Target, a LysR family transcriptional regulator from Streptomycetaceae (possibly a single domain): MADEVRSVMPSIRQARAALDELEDALVDREVDVPDLSAGLRVTPMGAVLVQLRPLLPTELLLIAEALRH

Starting antibody Fv, numbered sequentially along each chain: VH: QVQLQESGPGLVKPSETLSLTCTVSGGSGFSNRYAWGWIRQPPGKGLEWIGSIKASGRTYYNPSLKSRVTISVDTSKNQFSLKMNSMTAADTAVYYCARADDEFDFDLMVFLDLRFAYWGQGTLVTVSS VL: QSALTQPPSVSGAPGQRVAISCTGSSAVNLAKTYVHWYQQLPRTAPKLLIYGNSVRASGVPDRFSGSQSGTSASLVITGLQPEDEADYFCQSTVNSGRILVFGTGTKVTVL

The two are predicted to dock like this:
Amino acid sequence: MADEVRSVMPSIRQARAALDELEDALVDREVDVPDLSAGLRVTPMGAVLVQLRPLLPTELLLIAEALRH
Amino acid sequence: QVQLQESGPGLVKPSETLSLTCTVSGGSGFSNRYAWGWIRQPPGKGLEWIGSIKASGRTYYNPSLKSRVTISVDTSKNQFSLKMNSMTAADTAVYYCARADDEFDFDLMVFLDLRFAYWGQGTLVTVSS
Amino acid sequence: QSALTQPPSVSGAPGQRVAISCTGSSAVNLAKTYVHWYQQLPRTAPKLLIYGNSVRASGVPDRFSGSQSGTSASLVITGLQPEDEADYFCQSTVNSGRILVFGTGTKVTVL
């Protein structure tokens, strides 16, 4: 189990980097949606997924507005 | 193991700019999985995080200090630096540099948010005429 | 703008148990982040003691333990020793480590 998780460590680091890019972008655009991650999940097929916390509808609208501009 | 050493003047006049450098030796060098921080401690008081920088140059600042703080990194010299403008007597403190690790914990299956496992010895900066 | 609140001081005789609280706020919600603890002996740099709420750093005796519940975290020292007399700070983060916050600090006195 630990060895299988360590073998996907490069993918785990890529997932963290992608999350960092998203959160930095939100901060730079002053979009008040902090602390997006609820952890990682490794699927049976070996994919690494970022679990997001539940978002308020208002948070979704803030993101949508930022993407339009 | 990584070692950090602060250097700079121990005395700064009021209204002038503090400039400190942290020299990093040993360890894995500068990697974006680390953050490199400045923390200060007024004599007899608690710790205050000033800001952090990643090897990419991305900075994060304490909102209460952001207007007068600049942190920079020079990976070719194995150094990162602090500049703090408009120093006052309230800024007299021991200044520490430190490395914050954001490593994946296999037992918890999460990234542990930044912890300061490695610290410099600290340097006292006195603001006085 | 927020600090983590700790009692200014606690004391105990050798062999006793002391507990240090670390309390968050709406701005620093300890239920959604991890808490780290540092020991600072006189005239030295802080040393990482506990990380991830409850994991002891290398070389830290098992009489030190950490926990987190609700919006509060706790450091417990059992079997208090004279060498435990130090300042103790909790630390956490906001926004995935973009803002780092220290506690106000607790002086432990061994009587």
């Amino acid at each position: 189990m630990a060895d299988e998780v360590r073998s996907v460590m490069p993918s785990i680091r890529q997932a963290r980097a992608a999350l960092d890019e998203l959160e930095d972008a939100l901060v730079d655009r002053e979009v008040d949606v902090p602390d997006l991650s609820a952890g990682l999940r490794v699927t049976p097929m070996g994919a690494v997924l970022v679990q997001l916390r539940p978002l308020l509808p208002t948070e979704l609208l803030l993101i949508a507005e930022a993407l339009r501009h | 193991q990584v070692q950090l050493q602060e250097s700079g003047p121990g005395l700064v006049k009021p209204s002038e700019t503090l400039s400190l450098t942290c020299t990093v030796s040993g360890g894995s060098g500068f990697s974006n999985r680390y953050a490199w921080g400045w923390i200060r401690q007024p004599p007899g008081k608690g710790l205050e995080w000033i800001g952090s920088i990643k090897a990419s140059g991305r900075t994060y600042y304490n909102p209460s200090l952001k207007s007068r703080v600049t942190i920079s990194v020079d990976t070719s010299k194995n150094q990162f630096s602090l500049k703090m403008n408009s120093m006052t007597a309230a800024d007299t403190a021991v200044y520490y540099c430190a490395r914050a690790d954001d490593e994946f914990d296999f037992d918890l299956m999460v990234f542990l948010d930044l912890r300061f496992a490695y610290w410099g010895q600290g340097t006292l900066v006195t603001v006085s005429s | 703008q927020s600090a983590l609140t700790q009692p200014p001081s606690v004391s105990g005789a050798p062999g006793q148990r002391v507990a240090i609280s670390c309390t968050g706020s709406s701005a620093v919600n300890l239920a959604k982040t991890y808490v780290h603890w540092y020991q600072q002996l006189p005239r030295t740099a802080p040393k990482l003691l506990i990380y991830g709420n409850s994991v002891r750093a290398s070389g830290v005796p098992d009489r030190f333990s950490g926990s987190q519940s609700g919006t509060s975290a706790s450091l417990v020292i059992t079997g208090l020793q004279p060498e435990d007399e130090a300042d103790y700070f909790c630390q956490s983060t906001v926004n995935s480590g973009r803002i780092l916050v220290f506690g106000t600090g607790t002086k432990v006195t061994v009587l």

The site runs along a helical face of the target, from nonpolar Val5, Met9 and Ile12, past basic Arg13 and Arg16, to acidic Asp20, Glu23, Asp24 and Asp28. It also takes in Asp35 in a loop and Leu40 in a strand. At the start, heavy Phe104, Phe106 and Phe111 in CDR-H3 cover the nonpolar end, while heavy Lys54, heavy Arg58 and light Arg98 pair with the helical acids.

All structures and binding changes here are computed predictions, not observations. Each round is compared with the parent, the best design so far.

Is the variant with heavy R115T and light G97R going to bind the target worse? No, it is predicted to bind better, and it becomes the parent. Heavy position 115 in CDR-H3 has no steady target contact with either side chain, and light Arg97 in CDR-L3 only grazes target Asp35. Elsewhere, heavy Asp102 settles against target Arg16 and heavy Met109 against Leu40, while light Asn95 loses its hold on target Pro34 and Asp35. The benefit may be indirect, and neither edit can be credited alone.

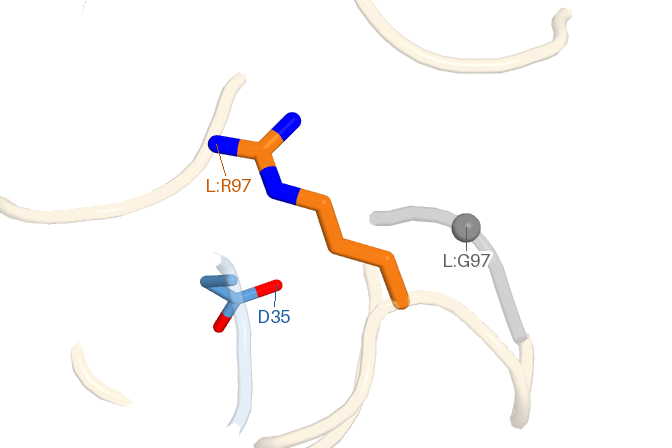
Light G97R near target Asp35, with the old residue gray, the new one orange and the target blue. The close-ups each come from a single predicted structure, whose polar contacts are dashed; only those that persist from model to model count as bonds in the text.

In which direction do heavy K54H and D102T push binding? Sharply downward, by prediction, so the parent stays. In the parent, heavy Lys54 in CDR-H2 forms a salt bridge with target Asp20, and heavy Asp102 in CDR-H3 rests against Arg16. The variant cannot be placed reliably, so its contacts are unknown. Histidine is shorter than lysine and mostly neutral, which makes losing the bridge a plausible cause.

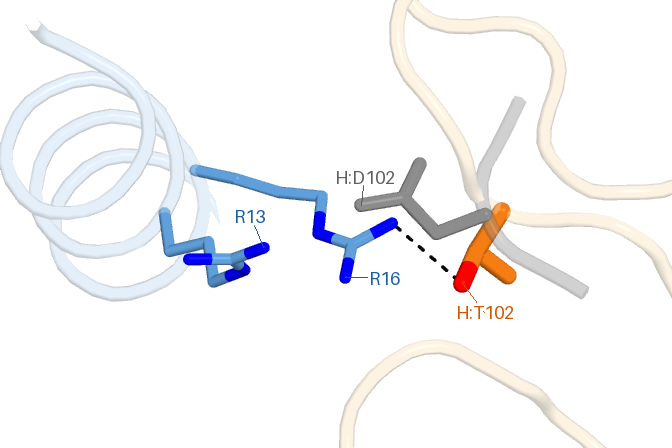
Heavy D102T with target Arg13 and Arg16.

Do heavy Y60F and F104R, with light R97N and R98K, reduce affinity? Yes, predicted affinity falls steeply, and all are dropped. No trustworthy pose emerges. Phenylalanine lacks the hydroxyl with which heavy Tyr60 hydrogen-bonds to target Asp24, and arginine brings a charge to where heavy Phe104 covered Ile12 and Leu40. Light Arg97 had only brushed target Asp35, but light Arg98 had engaged Asp20, Glu23 and Asp24. Several of these changes could contribute.

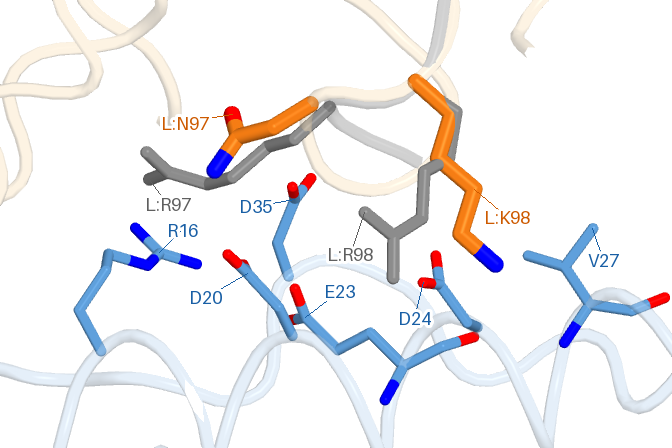
Light R98K and R97N, laid onto the parent's pose, with target Arg16, Asp20, Glu23, Asp24, Val27 and Asp35.

Would heavy R33Y disrupt binding? No, it enhances predicted binding and is carried forward. Heavy Arg33 in CDR-H1 pressed against target Arg13, positive charge beside positive charge. Tyrosine lies against both Arg13 and Arg16, probably relieving that repulsion while offering a flat ring that suits arginine. Light Arg98 also gains contact with target Val27 and loses a hydrogen bond to the Asp20 backbone.

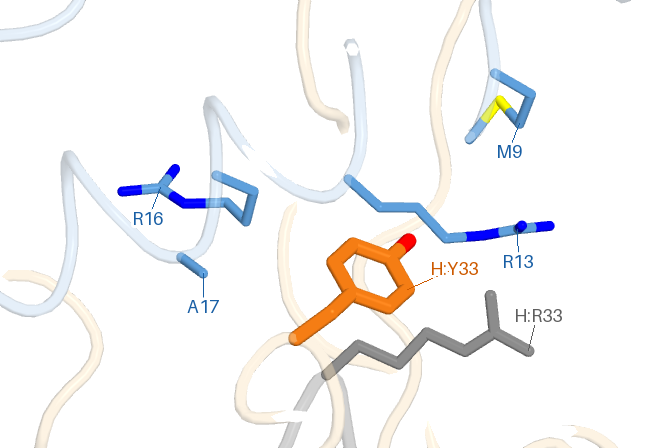
Heavy R33Y with target Met9, Arg13, Arg16 and Ala17.

What happens to binding with heavy F111Y and light R97Y? It is expected to go far down, and the parent stays. Heavy Tyr111 keeps the phenylalanine's contacts with target Ile12, Arg16 and Leu40, adds Leu19, and hydrogen-bonds to the helix backbone. Light Arg97, which in this parent lies against target Arg16 and bridges to Asp20, becomes a ring resting on Asp20 and Glu23. The lost bridge or a hydroxyl in a greasy site may be costly, but the contacts do not settle it.

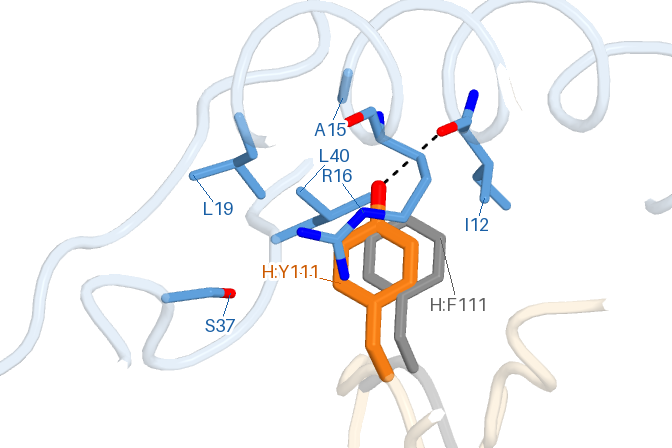
Heavy F111Y with target Ile12, Ala15, Arg16, Leu19, Ser37 and Leu40.

How does binding shift, if at all, with heavy D101E, L108R and D113G plus light K32R? It shifts upward in the prediction, and all four edits enter the parent. None of these positions, in CDR-H3 and CDR-L1, steadily touches the target before or after. Light Arg97 gains a salt bridge to target Glu23 and stops packing against Arg16. Light Arg98 gains one to Asp20, nears Arg16 and leaves Val27. Altered loop shape or added positive charge facing an acidic target might be responsible.

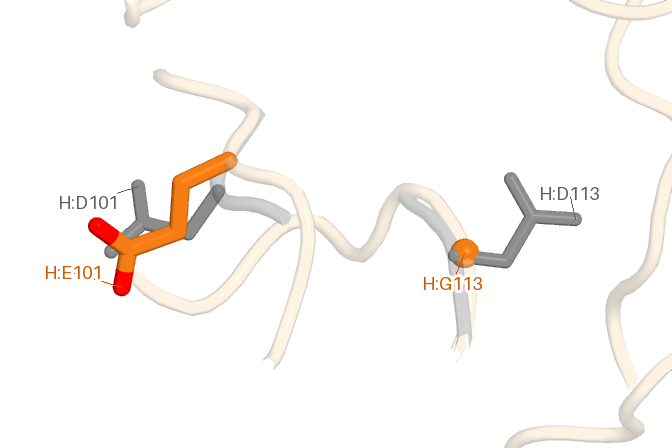
Heavy D101E and D113G, with no target residue near enough to draw.

Is the light N95S variant going to bind worse? No, about equally by prediction, so it is not kept. Asparagine and serine at this CDR-L3 position both just skim target Asp35, and light Arg97 trades its bridge to target Glu23 for one to Asp32. Either small polar side chain seems to serve at this edge.

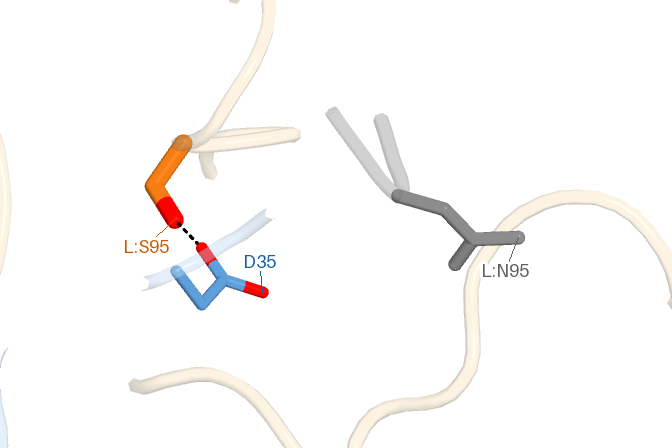
Light N95S near target Asp35, with the parent laid onto the new pose.

Which way do heavy Y34F, R58F and D102G, with light R98S, push binding? Steeply downward, the prediction says, and the parent stays. The variant has no dependable pose. Heavy Tyr34 had hardly touched target Arg13, but the other edits all remove salt bridges: heavy Arg58 to target Asp24 and Asp28, heavy Asp102 to Arg16, and light Arg98 to Asp20. Stripping so much charge pairing at once is the likely cause.

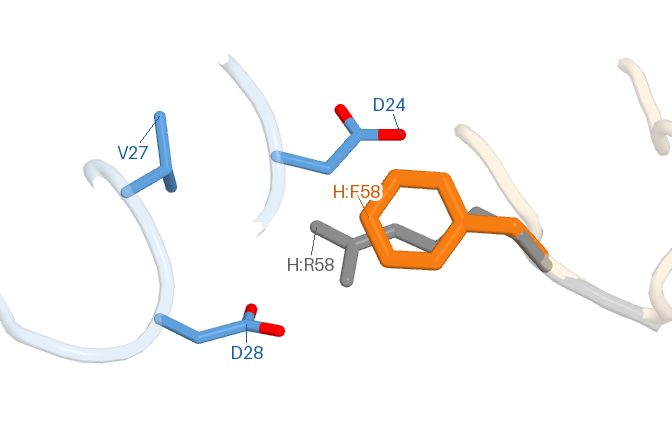
Heavy R58F, laid onto the parent's pose, with target Asp24, Val27 and Asp28.

Do heavy K54Q, Y60H and V110Y, with light R98K, reduce affinity? Yes, computed affinity drops greatly, and none is kept. Heavy Gln54 offers target Asp20 a hydrogen bond in place of a salt bridge, and heavy His60 loses the tyrosine's grip on Asp24. Light Lys98 still bridges to Asp20 but no longer packs against it, and light Arg97 lets go of Glu23. Heavy Tyr110 covers target Ala38 and Gly39 more fully than valine did, which apparently cannot offset the looser hold on the acids.

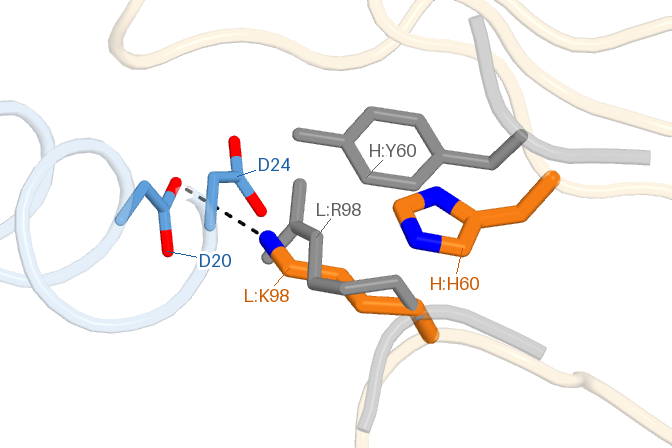
Light R98K and heavy Y60H with target Asp20 and Asp24.

Would heavy F104E disrupt binding? Yes, predicted binding is badly disrupted, and phenylalanine stays. Its ring sat on target Ile12 and Leu40, whereas glutamate leaves both and rests on Met9. A new contact between heavy Val110 and target Gly39 does not rescue it. This lone edit suggests that the patch needs nonpolar cover, since a carboxylate gives up water there without finding a charged partner.

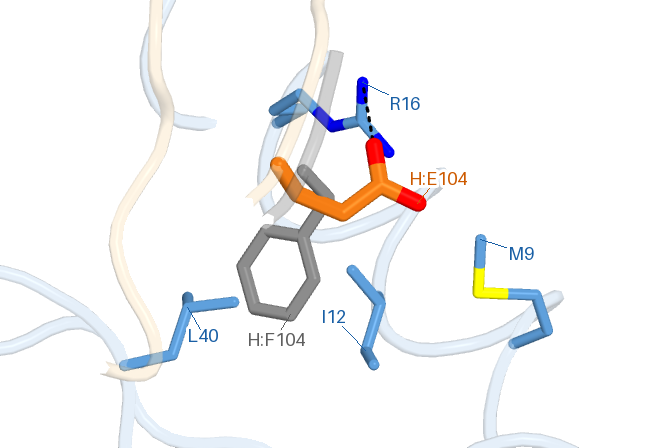
Heavy F104E with target Met9, Ile12, Arg16 and Leu40.

What happens to binding with heavy Y33D, D102Y and F111W plus light R97W? It likely stays put, by prediction, and so does the parent. Heavy Asp33 keeps contact with target Arg13 but not Arg16. Heavy Tyr102 still lies against Arg16, trading that salt bridge for a hydrogen bond to Asp20. Heavy Trp111 retains Ile12, Arg16 and Leu40 and spreads to Ala15, Ser37 and Gly39. Light Trp97 rests on Arg16, and the light-chain bridges to Glu23 and Asp20 disappear. Broader aromatic packing may balance the lost charge pairs.

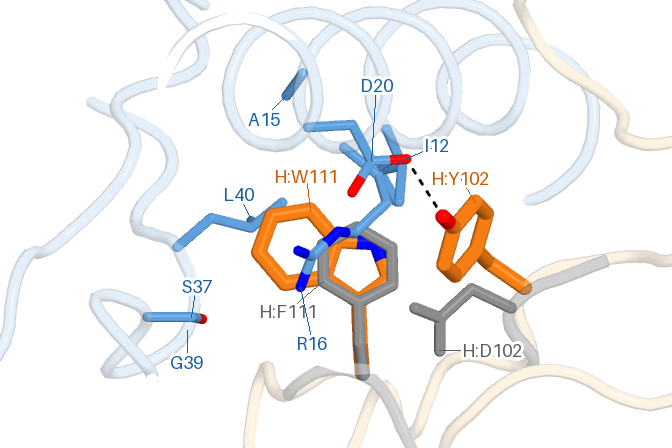
Heavy F111W and D102Y with target Ile12, Ala15, Arg16, Asp20, Ser37, Gly39 and Leu40.

How does binding shift with heavy D102E and F111D? It shifts far downward in the prediction, and both edits are discarded. Heavy Glu102 stays against target Arg16 but loses the salt bridge, which heavy Asp111 now makes. Aspartate, however, abandons target Ile12 and Leu40. As at heavy position 104, uncovering that nonpolar pair is the probable cost.

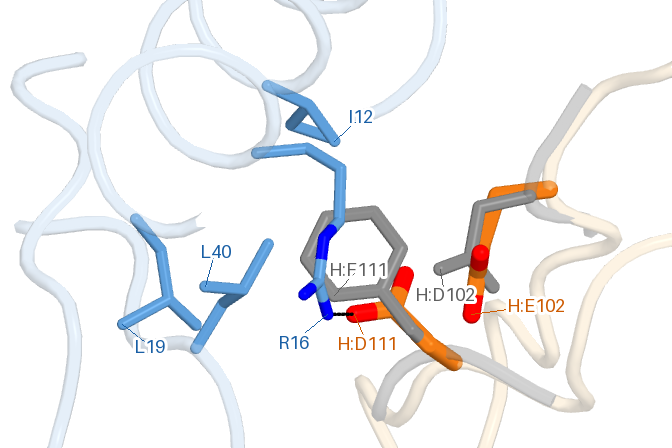
Heavy F111D and D102E with target Ile12, Arg16, Leu19 and Leu40.

Is the variant with heavy V110Y and F111D plus light R97Q and R98N going to bind worse? Yes, it is predicted to bind much worse, and the parent stays. No credible pose is found. Heavy Val110 had only skirted target Ala38 and Gly39. The other edits remove the ring over Ile12 and Leu40 and the charges paired with Glu23 and Asp20, so both parts of the interface plausibly suffer.

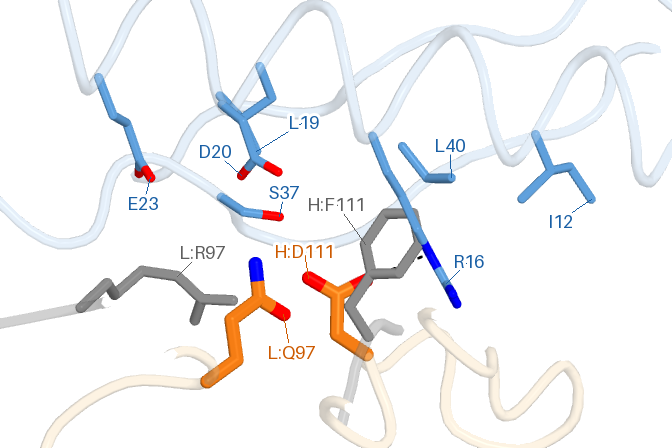
Heavy F111D and light R97Q with target Ile12, Arg16, Leu19, Asp20, Glu23, Ser37 and Leu40.

In which direction do heavy N32D and F111I push binding? Downward, as computed, so neither is kept. Heavy Asn32 in CDR-H1 brushed target Ala17 and Glu21, while aspartate makes no steady contact. Heavy Ile111 keeps Arg16 and Leu40 but misses Ile12, perhaps because it is shorter than the ring. Heavy Tyr33 also loses target Arg16, and light Arg97 its bridge to Glu23.

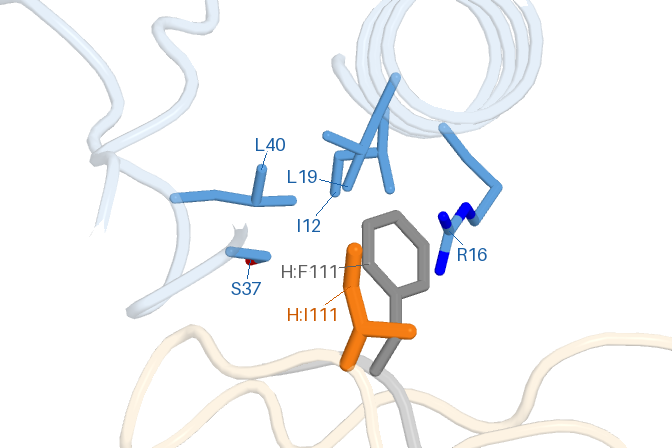
Heavy F111I with target Ile12, Arg16, Leu19, Ser37 and Leu40.

Does heavy N32D alone reduce affinity? No, predicted affinity seems steady, and the parent is retained. The aspartate sits near the like charge of target Glu21, and light Arg97 again loses its bridge to Glu23, with little apparent cost. That points to heavy F111I as the main source of the previous round's decline.

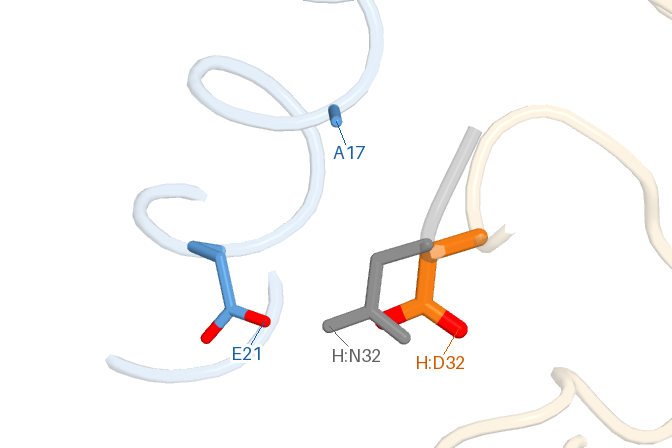
Heavy N32D with target Ala17 and Glu21.

The best design overall carries heavy R33Y, D101E, L108R, D113G and R115T with light K32R and G97R. It is predicted to bind far better than the start, with moderate confidence in the modelled interface.

Its sequence: VH: QVQLQESGPGLVKPSETLSLTCTVSGGSGFSNYYAWGWIRQPPGKGLEWIGSIKASGRTYYNPSLKSRVTISVDTSKNQFSLKMNSMTAADTAVYYCARAEDEFDFDRMVFLGLTFAYWGQGTLVTVSS VL: QSALTQPPSVSGAPGQRVAISCTGSSAVNLARTYVHWYQQLPRTAPKLLIYGNSVRASGVPDRFSGSQSGTSASLVITGLQPEDEADYFCQSTVNSRRILVFGTGTKVTVL

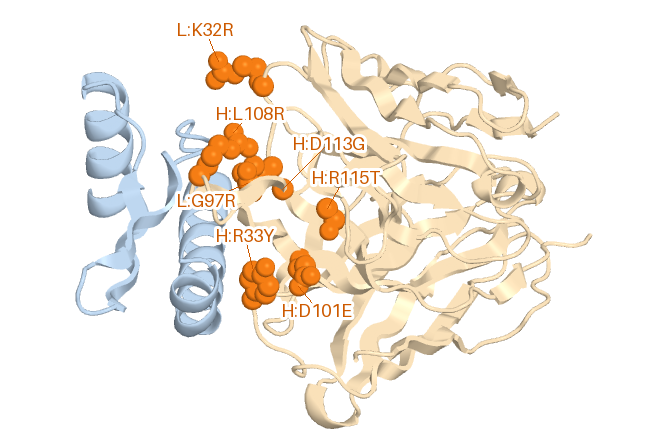
The final complex, with the target pale blue, the binder pale orange and side chains changed from the start as orange spheres.

What does this target want from a binder? The predictions favor large nonpolar rings over target Ile12 and Leu40, with phenylalanine at heavy 104 and 111 having the clearest support. Heavy Phe106 extends that cover to Val5 and Met9, and heavy Met109 pairs with the Leu40 backbone. Beside target Arg13 and Arg16, they favor tyrosine over arginine at heavy 33, with heavy Asp102 a useful but apparently replaceable partner.

Along the acidic stretch, they favor keeping heavy Lys54 and light Arg98 at Asp20, heavy Arg58 at Asp24 and Asp28, and the heavy Tyr60 hydroxyl at Asp24, though these were only edited in combinations. The bridge from light Arg97 to Glu23 seems dispensable. The predictions argue against charge on the nonpolar patch, a smaller side chain at heavy 111, positive charge against target Arg13, and removing several salt bridges with nothing to replace them.